Any minibinder for this site on a PRELI/MSF1 domain-containing protein from Aspergillus had to cope with mixed chemistry: aromatic and aliphatic side chains lay among charged ones, across helices, strands and loops. The structures and binding effects described here were all predicted by computation, and none was measured.

Target sequence: MRVFSSTCTFDYSWEEVSAANWRKYCPWNDKSTHVVAVDTLSRAVDADTGVLRTERLITCNQSVPQWVLSLFGGSATSHVYEVSYVDPVSKKVTMCSTNLTWSNVLNVKETVIYQPSPSNPSSTTDFNQEAKITALCGGWQKIKNKVEEASVERFSQNAKKGREGFEAVLEMSRRVFSEQRELESNTLQS

Starting binder: MKKYLLSVREEVYDIDTGKLLSVKNTKEEVPENEMEDVLEKYLPKKEGKGYYLYIQIFPIVEVEE

A model of the two together, with the target as the first chain:
């Protein structure tokens, strides 16, 4: 098992970040073209926490490393299961995901948390990401280590691209919604 | 029985141009025992892109009566 961890701070409020998270696969994100489908499987009030819990199936077209395809003869199409928890009272978004494809070879469990930054909680948001990557293929430990190393590197590259695409959504969201949309945000009373 | 304020924002995009076509914001009070049925109405079956839902729930504290 290898662990990937990443943290950063966005110069956007939690309200901006949480809304951008819902629209992260919209056409404004040119780093998400590998995501071909997002299917919402359920929405429910979580019995333990009282917050909105959402299950999604995410379908991706990504190239995998050639040595993985050679070993297992697989498809470039992959599926990810995601559970999200949105708590606007405590201002916390938690995203938990795992791969459904290649799960007999590799397990990737990811957790992402968005919360206001303590230093400037009205204007900035902390992003915390952790991924646990475990090779499940049999055979020699050297092969397992190589699979885990390659998978951590690919995850790191995709995470960087994902963050860049998300930043673009945040920038566009601020531009589009700060101009003439303040009147529409005041429909809270209707 | 608990109630929730259900806040729903629906956004529609033109998938070819990326233009935001519409935004709809709604709020309603929903009893806890109706939440699953109400949330199920917002279970979109569209593939991928162009329609997005931002849903938040806030517990409503009903003190006395």
């Amino acid at each position: 098992m290898r662990v990937f961890s990443s943290t950063c701070t966005f110069d956007y409020s939690w309200e901006e970040v949480s809304a951008a998270n819902w629209r992260k696969y919209c056409p404004w994100n040119d780093k998400s073209t590998h995501v071909v489908a997002v299917d919402t499987l359920s929405r429910a009030v979580d019995a333990d926490t009282g917050v909105l819990r959402t299950e999604r199936l995410i379908t991706c077209n990504q190239s995998v490393p050639q040595w993985v395809l050679s070993l297992f003869g697989g498809s470039a199409t992959s599926h990810v299961y995601e559970v999200s928890y949105v708590d606007p009272v405590s201002k916390k978004v938690t995203m938990c995901s795992t791969n459904l494809t290649w799960s007999n070879v590799l397990n990737v469990k990811e957790t992402v948390i968005y919360q206001p930054s303590p230093s400037n909680p009205s204007s900035t948001t902390d992003f915390n990401q952790e991924a646990k990557i475990t090779a499940l293929c049999g055979g020699w430990q050297k092969i397992k280590n190589k699979v885990e190393e390659a998978s951590v590197e690919r995850f790191s590259q995709n995470a960087k691209k994902g963050r860049e695409g998300f930043e673009a959504v945040l920038e566009m969201s601020r531009r589009v919604f700060s101009e003439q949309r303040e009147l529409e945000s005041n429909t809270l009373q209707s | 029985m608990k109630k929730y304020l259900l806040s729903v924002r629906e956004e529609v995009y033109d998938i070819d141009t990326g233009k935001l076509l519409s935004v709809k914001n709604t709020k309603e009070e929903v009893p806890e025992n109706e939440m699953e049925d109400v949330l199920e109405k917002y279970l979109p079956k569209k593939e991928g892109k162009g329609y997005y839902l931002y849903i938040q729930i806030f517990p409503i504290v009903e003190v006395e009566e």

Each design was compared with the template, the best binder up to that point, beginning with the starting sequence.

The first design combined p.Tyr4Leu and p.Tyr13Phe and was predicted to improve binding. On the binder's first strand, Leu4 kept the contact with target Val45 and added Ala47. Phe13, lacking the hydroxyl, left target Cys26 and Pro27, stayed against Trp28 and reached Arg23, Met172 and Val176, largely nonpolar company for a plain ring. Binder Lys2 also gained a salt bridge to target Asp48. Neither mutation could be credited alone, and both entered the template.

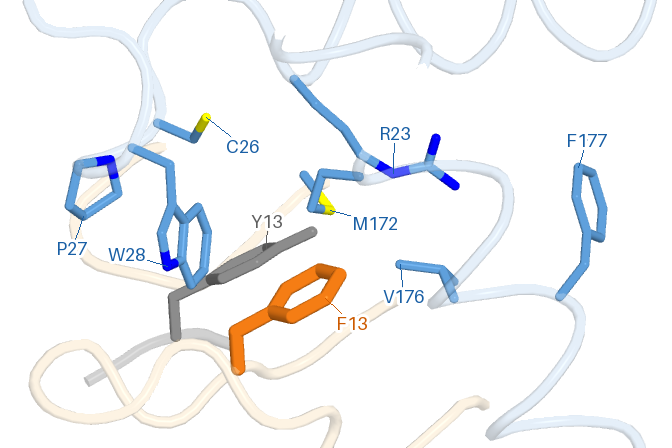
The p.Tyr13Phe site near target Arg23, Trp28, Met172 and Val176, with the old side chain gray, the new one orange and target residues blue. These views use one predicted model apiece and draw its polar contacts as dashes; the discussion ignores those that don't recur across predictions.

Together, p.Lys49Asn and p.Pro59Glu were predicted to diminish binding sharply, and no reliable complex emerged. Binder Lys49, in a loop, had made no lasting contact, whereas Pro59 on the third strand had rested on target Thr49 and Val89. A carboxylate may have been unwelcome there, near target Asp48, though the effects were not separated.

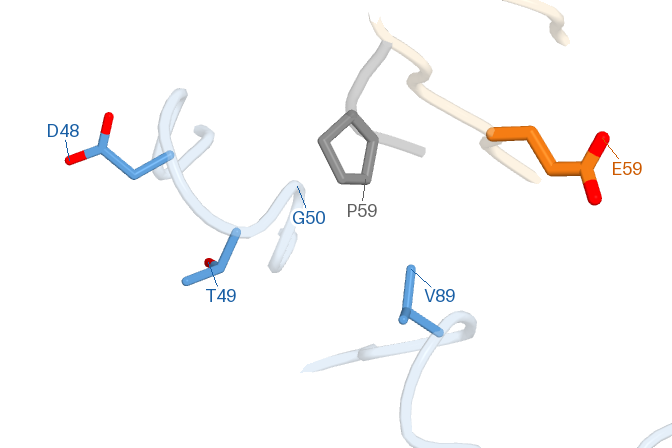
The p.Pro59Glu variant laid onto the template's pose, beside target Asp48, Thr49 and Val89.

With p.Lys2Ala, the design was expected to be a weaker binder. Near the binder's N-terminus, lysine had lain against target Ala47 and paired with Asp48. Alanine, short and uncharged, kept neither interaction, which probably explained the loss.

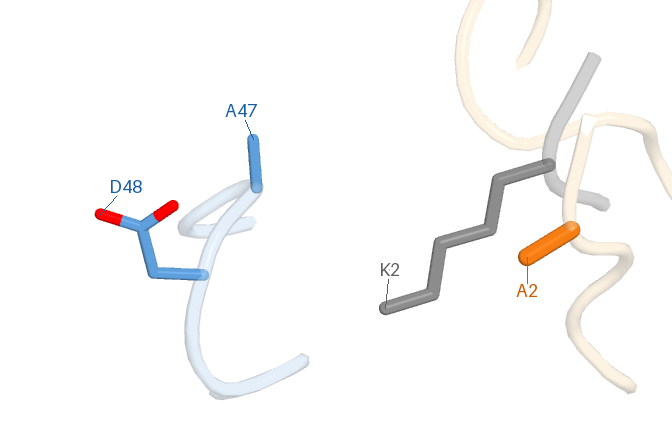
The p.Lys2Ala site with target Ala47 and Asp48.

The third-strand mutation p.Phe58Leu was inferior by the score. Leucine still touched target Pro88, but the binder lost the Lys2 salt bridge and Leu4's contacts with target Val45 and Ala47. An aromatic face against proline may have helped seat that end of the binder.

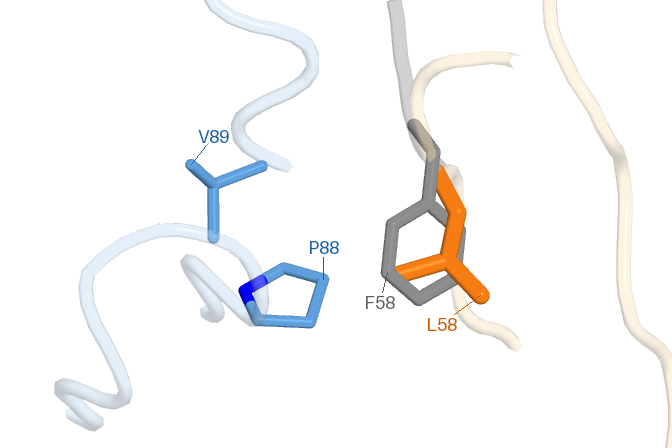
The p.Phe58Leu site with target Pro88 and Val89.

Pairing p.Glu11Thr with p.Leu20Ile was predicted to impair binding severely, leaving the placement uncertain. On the first strand, binder Glu11 had formed a salt bridge with target Arg23, which threonine could not replace. In a binder loop, Leu20 had touched target Glu179 and Gln180, with a backbone hydrogen bond to the former. Lost charge pairing or isoleucine's branching near the backbone could each have contributed.

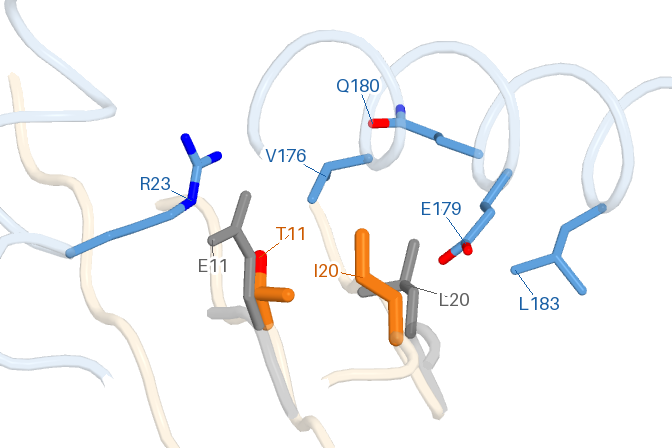
The p.Leu20Ile and p.Glu11Thr variant laid onto the template's pose, near target Arg23, Glu179 and Gln180.

A weaker binder was expected from p.Leu20Gln. The polar glutamine gave up target Glu179 and Gln180 for Trp28, while binder Arg9 lost its hydrogen bond to target Gln180. Leucine seemed better suited to holding the loop against that target helix.

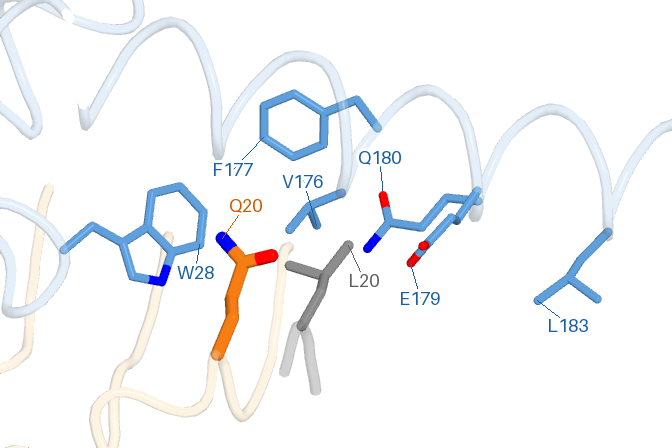
The p.Leu20Gln site with target Trp28, Glu179 and Gln180.

The design carrying p.Phe13Tyr and p.Leu39Tyr was far inferior by the score and had no dependable binding arrangement. Binder Phe13 had occupied the patch around target Trp28, and Leu39, on the binder's helix, had leaned on target Arg43. Because the starting binder had docked with Tyr13, the bulkier ring at position 39 was the likelier, though unproven, cause.

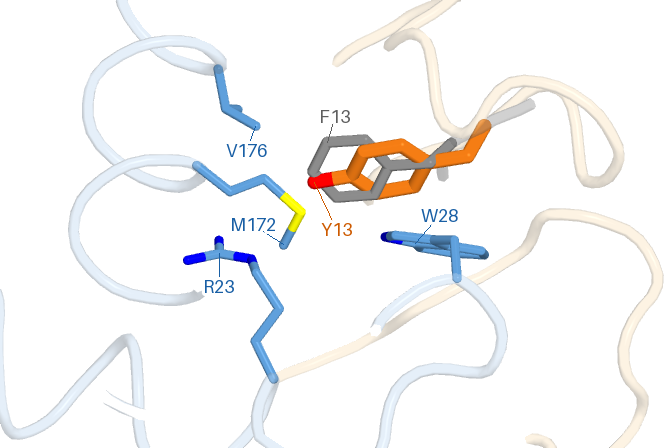
The p.Phe13Tyr site with target Arg23, Trp28, Met172 and Val176.

Combining p.Leu4Phe with p.Phe13Tyr was predicted to diminish binding. Binder Phe4 kept target Ala47 but exchanged Val45 for Gly50. Tyr13 stayed on target Trp28 and hydrogen-bonded to Arg23, yet lost Met172 and Val176, and binder Pro59 came away from target Thr49 and Val89. The new polar bond apparently did not offset the lost packing.

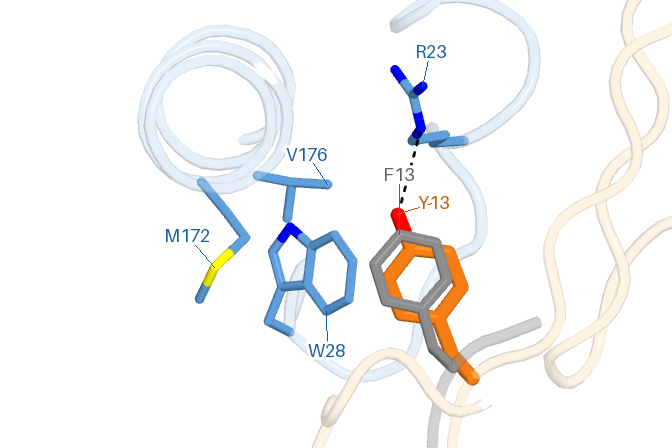
The p.Phe13Tyr site, showing target Arg23, Trp28, Met172 and Val176.

A much weaker binder was expected when p.Lys2Ile accompanied p.Ile15Val, and its position on the target was unresolved. Isoleucine removed the charge that had paired with target Asp48, while valine shortened a binder loop residue that had touched target Pro27. Ala2 had lost the same charge and still docked, so charge alone seemed an incomplete explanation.

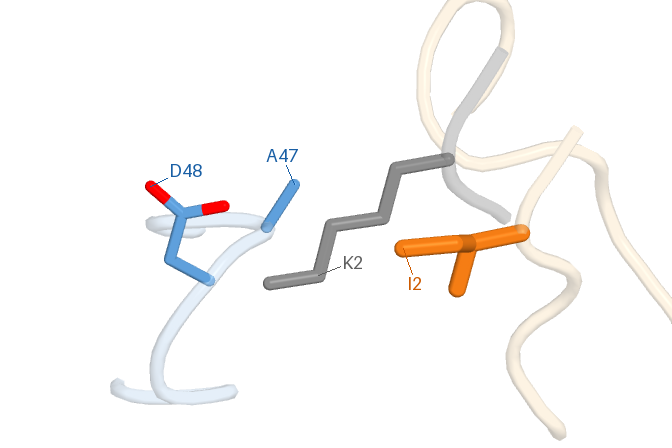
The p.Lys2Ile site with target Ala47 and Asp48.

The mutations p.Glu32Asp and p.Ile55Val were together predicted to impair binding. Each trimmed a carbon but kept its partners: Asp32 on the binder's helix met target Ala47, and Val55 on the third strand met target Arg43 and Leu52. Looser packing was plausible, and binder Phe13 slipped off target Arg23 and Val176, but the contacts singled out neither mutation.

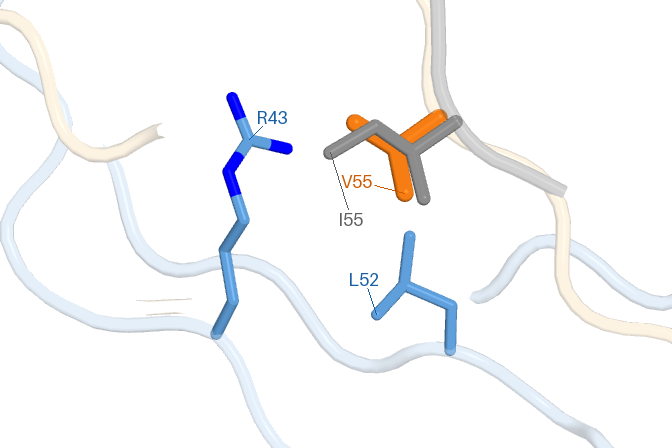
The p.Ile55Val site with target Arg43 and Leu52.

For p.Leu43Phe, predicted binding was essentially unchanged. In the loop after the binder's helix, leucine had touched target Thr40 and Ser42, and the ring added Leu41 and Arg43. Binder Glu47, however, lost its salt bridge to target Arg56, perhaps cancelling the gain. The template kept leucine.

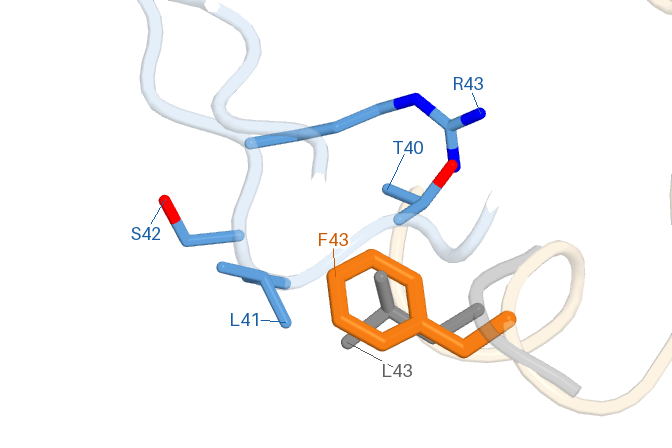
The p.Leu43Phe site with target Thr40, Leu41, Ser42 and Arg43.

At the same position, p.Leu43Tyr was inferior by the score. Tyrosine touched target Leu41 and Ser42 and hydrogen-bonded to their backbone, but left Thr40. Since phenylalanine had been tolerated, the cost probably came from accommodating the hydroxyl more than from ring size.

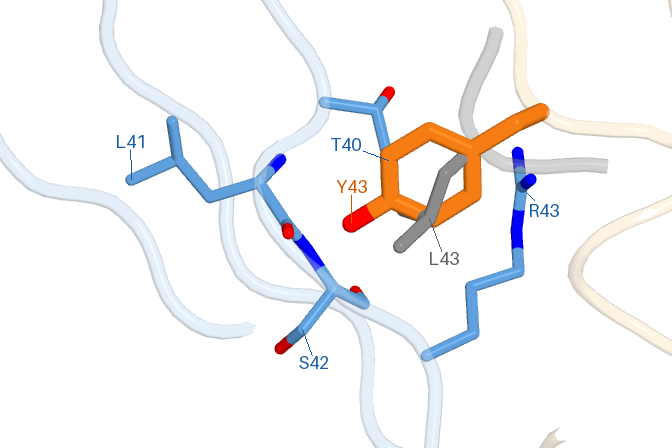
The p.Leu43Tyr site along target Thr40, Leu41, Ser42 and Arg43.

Introducing p.Thr17Val and p.Ile57Tyr was predicted to impair binding greatly, with no credible docking. Binder Thr17, in a loop, had lacked a persistent partner, while Ile57 on the third strand had nestled against target Val45, Gly50 and Leu52. Tyrosine may have been too large and polar for that niche, although it was never tried alone.

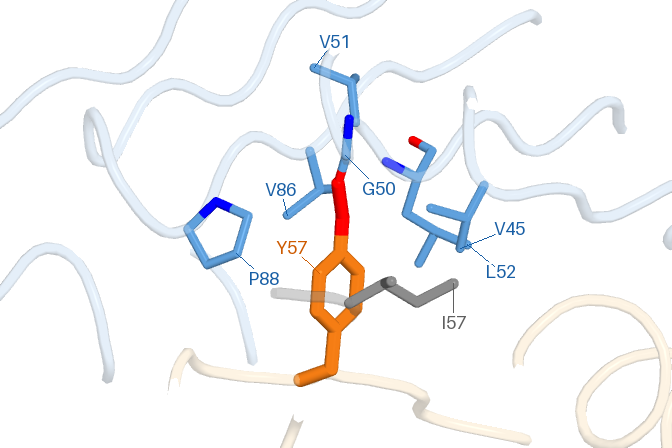
The p.Ile57Tyr site with target Val45, Gly50 and Leu52.

The design with p.Tyr54Trp was expected to be a stronger binder. On the third strand, tyrosine had hydrogen-bonded to target Ser18 and lain against Ser18, Ala19 and Trp22. Tryptophan gave up the bond, kept the packing and extended to target Val86, suggesting that filling this mostly nonpolar hollow mattered more. Binder Gly18 also regained a backbone hydrogen bond to target Trp28, though Phe13 lost target Arg23 and Val176. This became the template.

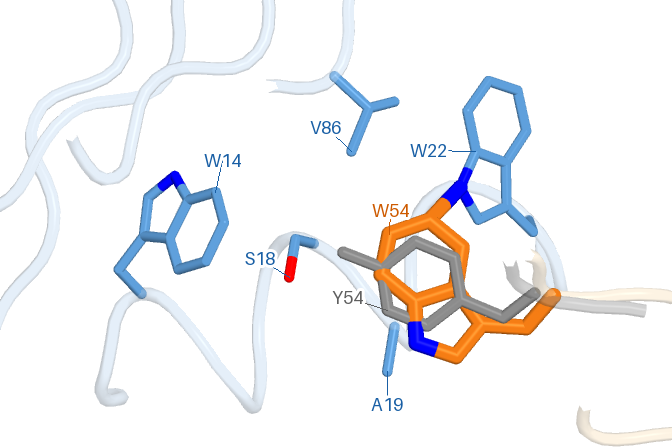
The p.Tyr54Trp site with target Ser18, Ala19, Trp22 and Val86.

Binding was predicted to diminish with p.Gly50Ser. Neither residue at this binder loop position held a contact with the target, and neighboring Lys49 even gained a hydrogen bond to the backbone of target Val35. The contacts did not explain the result; the loop may have needed glycine's conformational freedom.

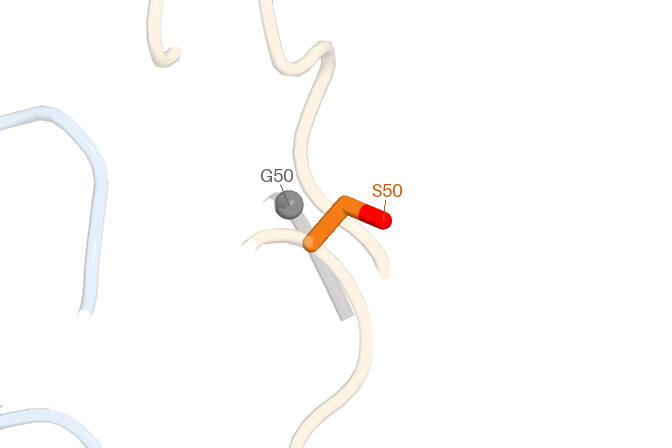
The p.Gly50Ser site, with no target residue close enough to be drawn.

Joining p.Leu4Phe to p.Pro59Asp gave a design far inferior by the score, without a trustworthy pose. Binder Leu4 had covered target Val45 and Ala47, and Pro59 had met target Thr49 and Val89. An earlier design had docked with Phe4, whereas both designs with an acid at position 59 had not, casting suspicion on the proline replacement.

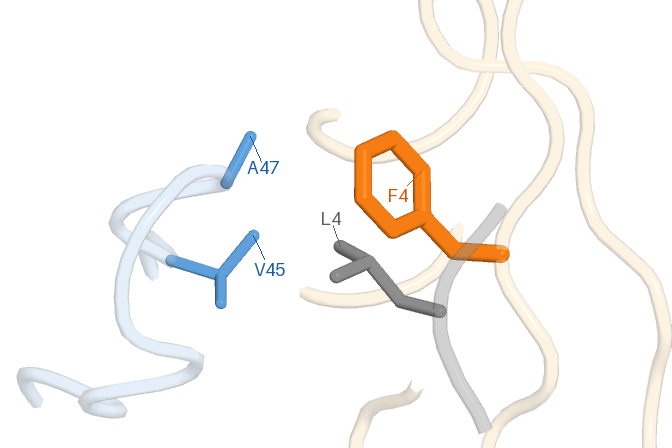
The p.Leu4Phe variant laid onto the template's pose, beside target Val45 and Ala47.

On the binder's helix, p.Tyr42Arg was predicted to boost binding. Tyrosine had only grazed target Arg43, and arginine made no stable contact, so the benefit appeared indirect. Binder Leu39 and Pro44 gained backbone hydrogen bonds to target Arg43, and Leu39 reached target Ala44, while binder Leu43 left target Thr40 and Ser42 and Leu4 left Val45. Removing the ring may have let this segment settle differently. The mutation joined the template.

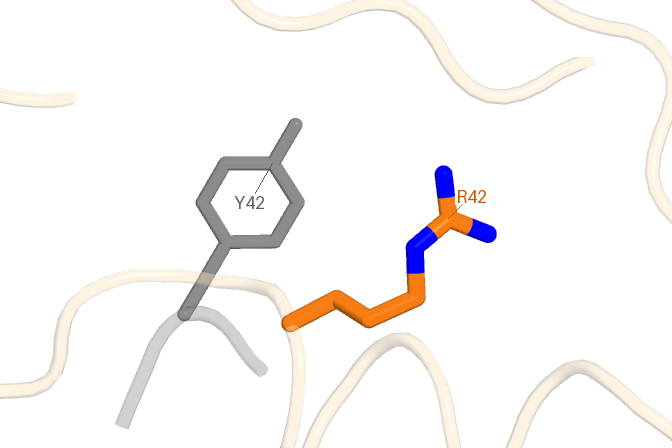
The p.Tyr42Arg site, with the old binder laid onto the new pose and no target residue near enough to be drawn.

The combination of p.Glu40Lys and p.Pro44Lys was expected to be a far weaker binder, and no convincing complex formed. Binder Glu40, on the helix, had made no regular contact, but the backbone of Pro44 in the following loop had bonded to target Arg43. Added positive charge near that arginine, or the loss of proline's rigidity, could have been responsible.

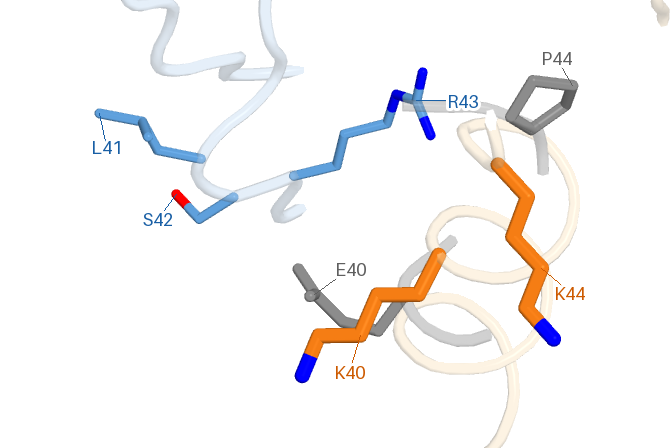
The p.Pro44Lys and p.Glu40Lys variant laid onto the template's pose, near target Leu41, Ser42 and Arg43.

The best design overall carried p.Tyr4Leu, p.Tyr13Phe, p.Tyr42Arg and p.Tyr54Trp. It was far superior to the start by the score, and its interface was predicted with confidence.

Final binder: MKKLLLSVREEVFDIDTGKLLSVKNTKEEVPENEMEDVLEKRLPKKEGKGYYLWIQIFPIVEVEE

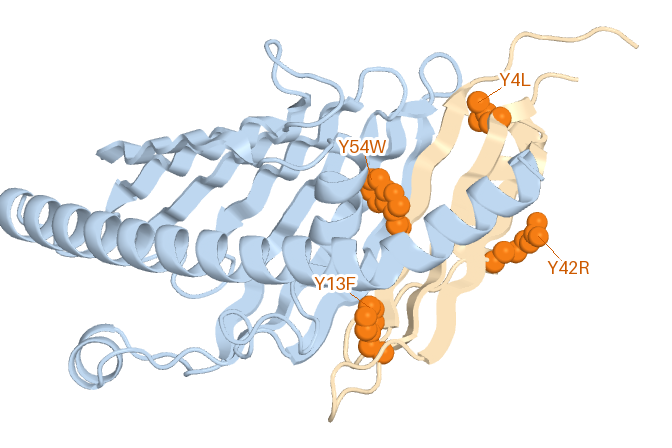
The whole final complex, with the target pale blue, the binder pale orange and side chains that differ from the start as orange spheres.

For this target, the predictions favored nonpolar side chains of well-matched size. The binder's third strand carried much of the interface: Tyr52 hydrogen-bonded to the backbone of target Tyr25 and Cys26, a large aromatic at 54 spanned target Ala19, Trp22 and Val86, isoleucines at 55 and 57 covered target Leu52, and Phe58 and Pro59 met target Pro88 and Val89. Elsewhere, the favored binder had Leu4 on target Ala47, Phe13 on target Trp28, Leu20 on target Val176 and Phe177, and Leu39 along target Arg43 to Val45.

Polar contacts completed the modelled interface. Binder Glu11, Lys46 and Glu47 paired with target Arg23, Asp39 and Arg56, respectively, and the backbone at binder positions 39 and 44 bonded to target Arg43. The predictions also favored Lys2, Gly50, and arginine over tyrosine at 42, although none held a steady contact in the final complex.

They disfavored alanine at binder position 2, glutamine at 20, tyrosine at 43, serine at 50 and leucine at 58. Less certainly, because these came only in pairs, they argued against tyrosine at 39 or 57, acids at 59, lysines at 40 and 44, and removing the charge at 11.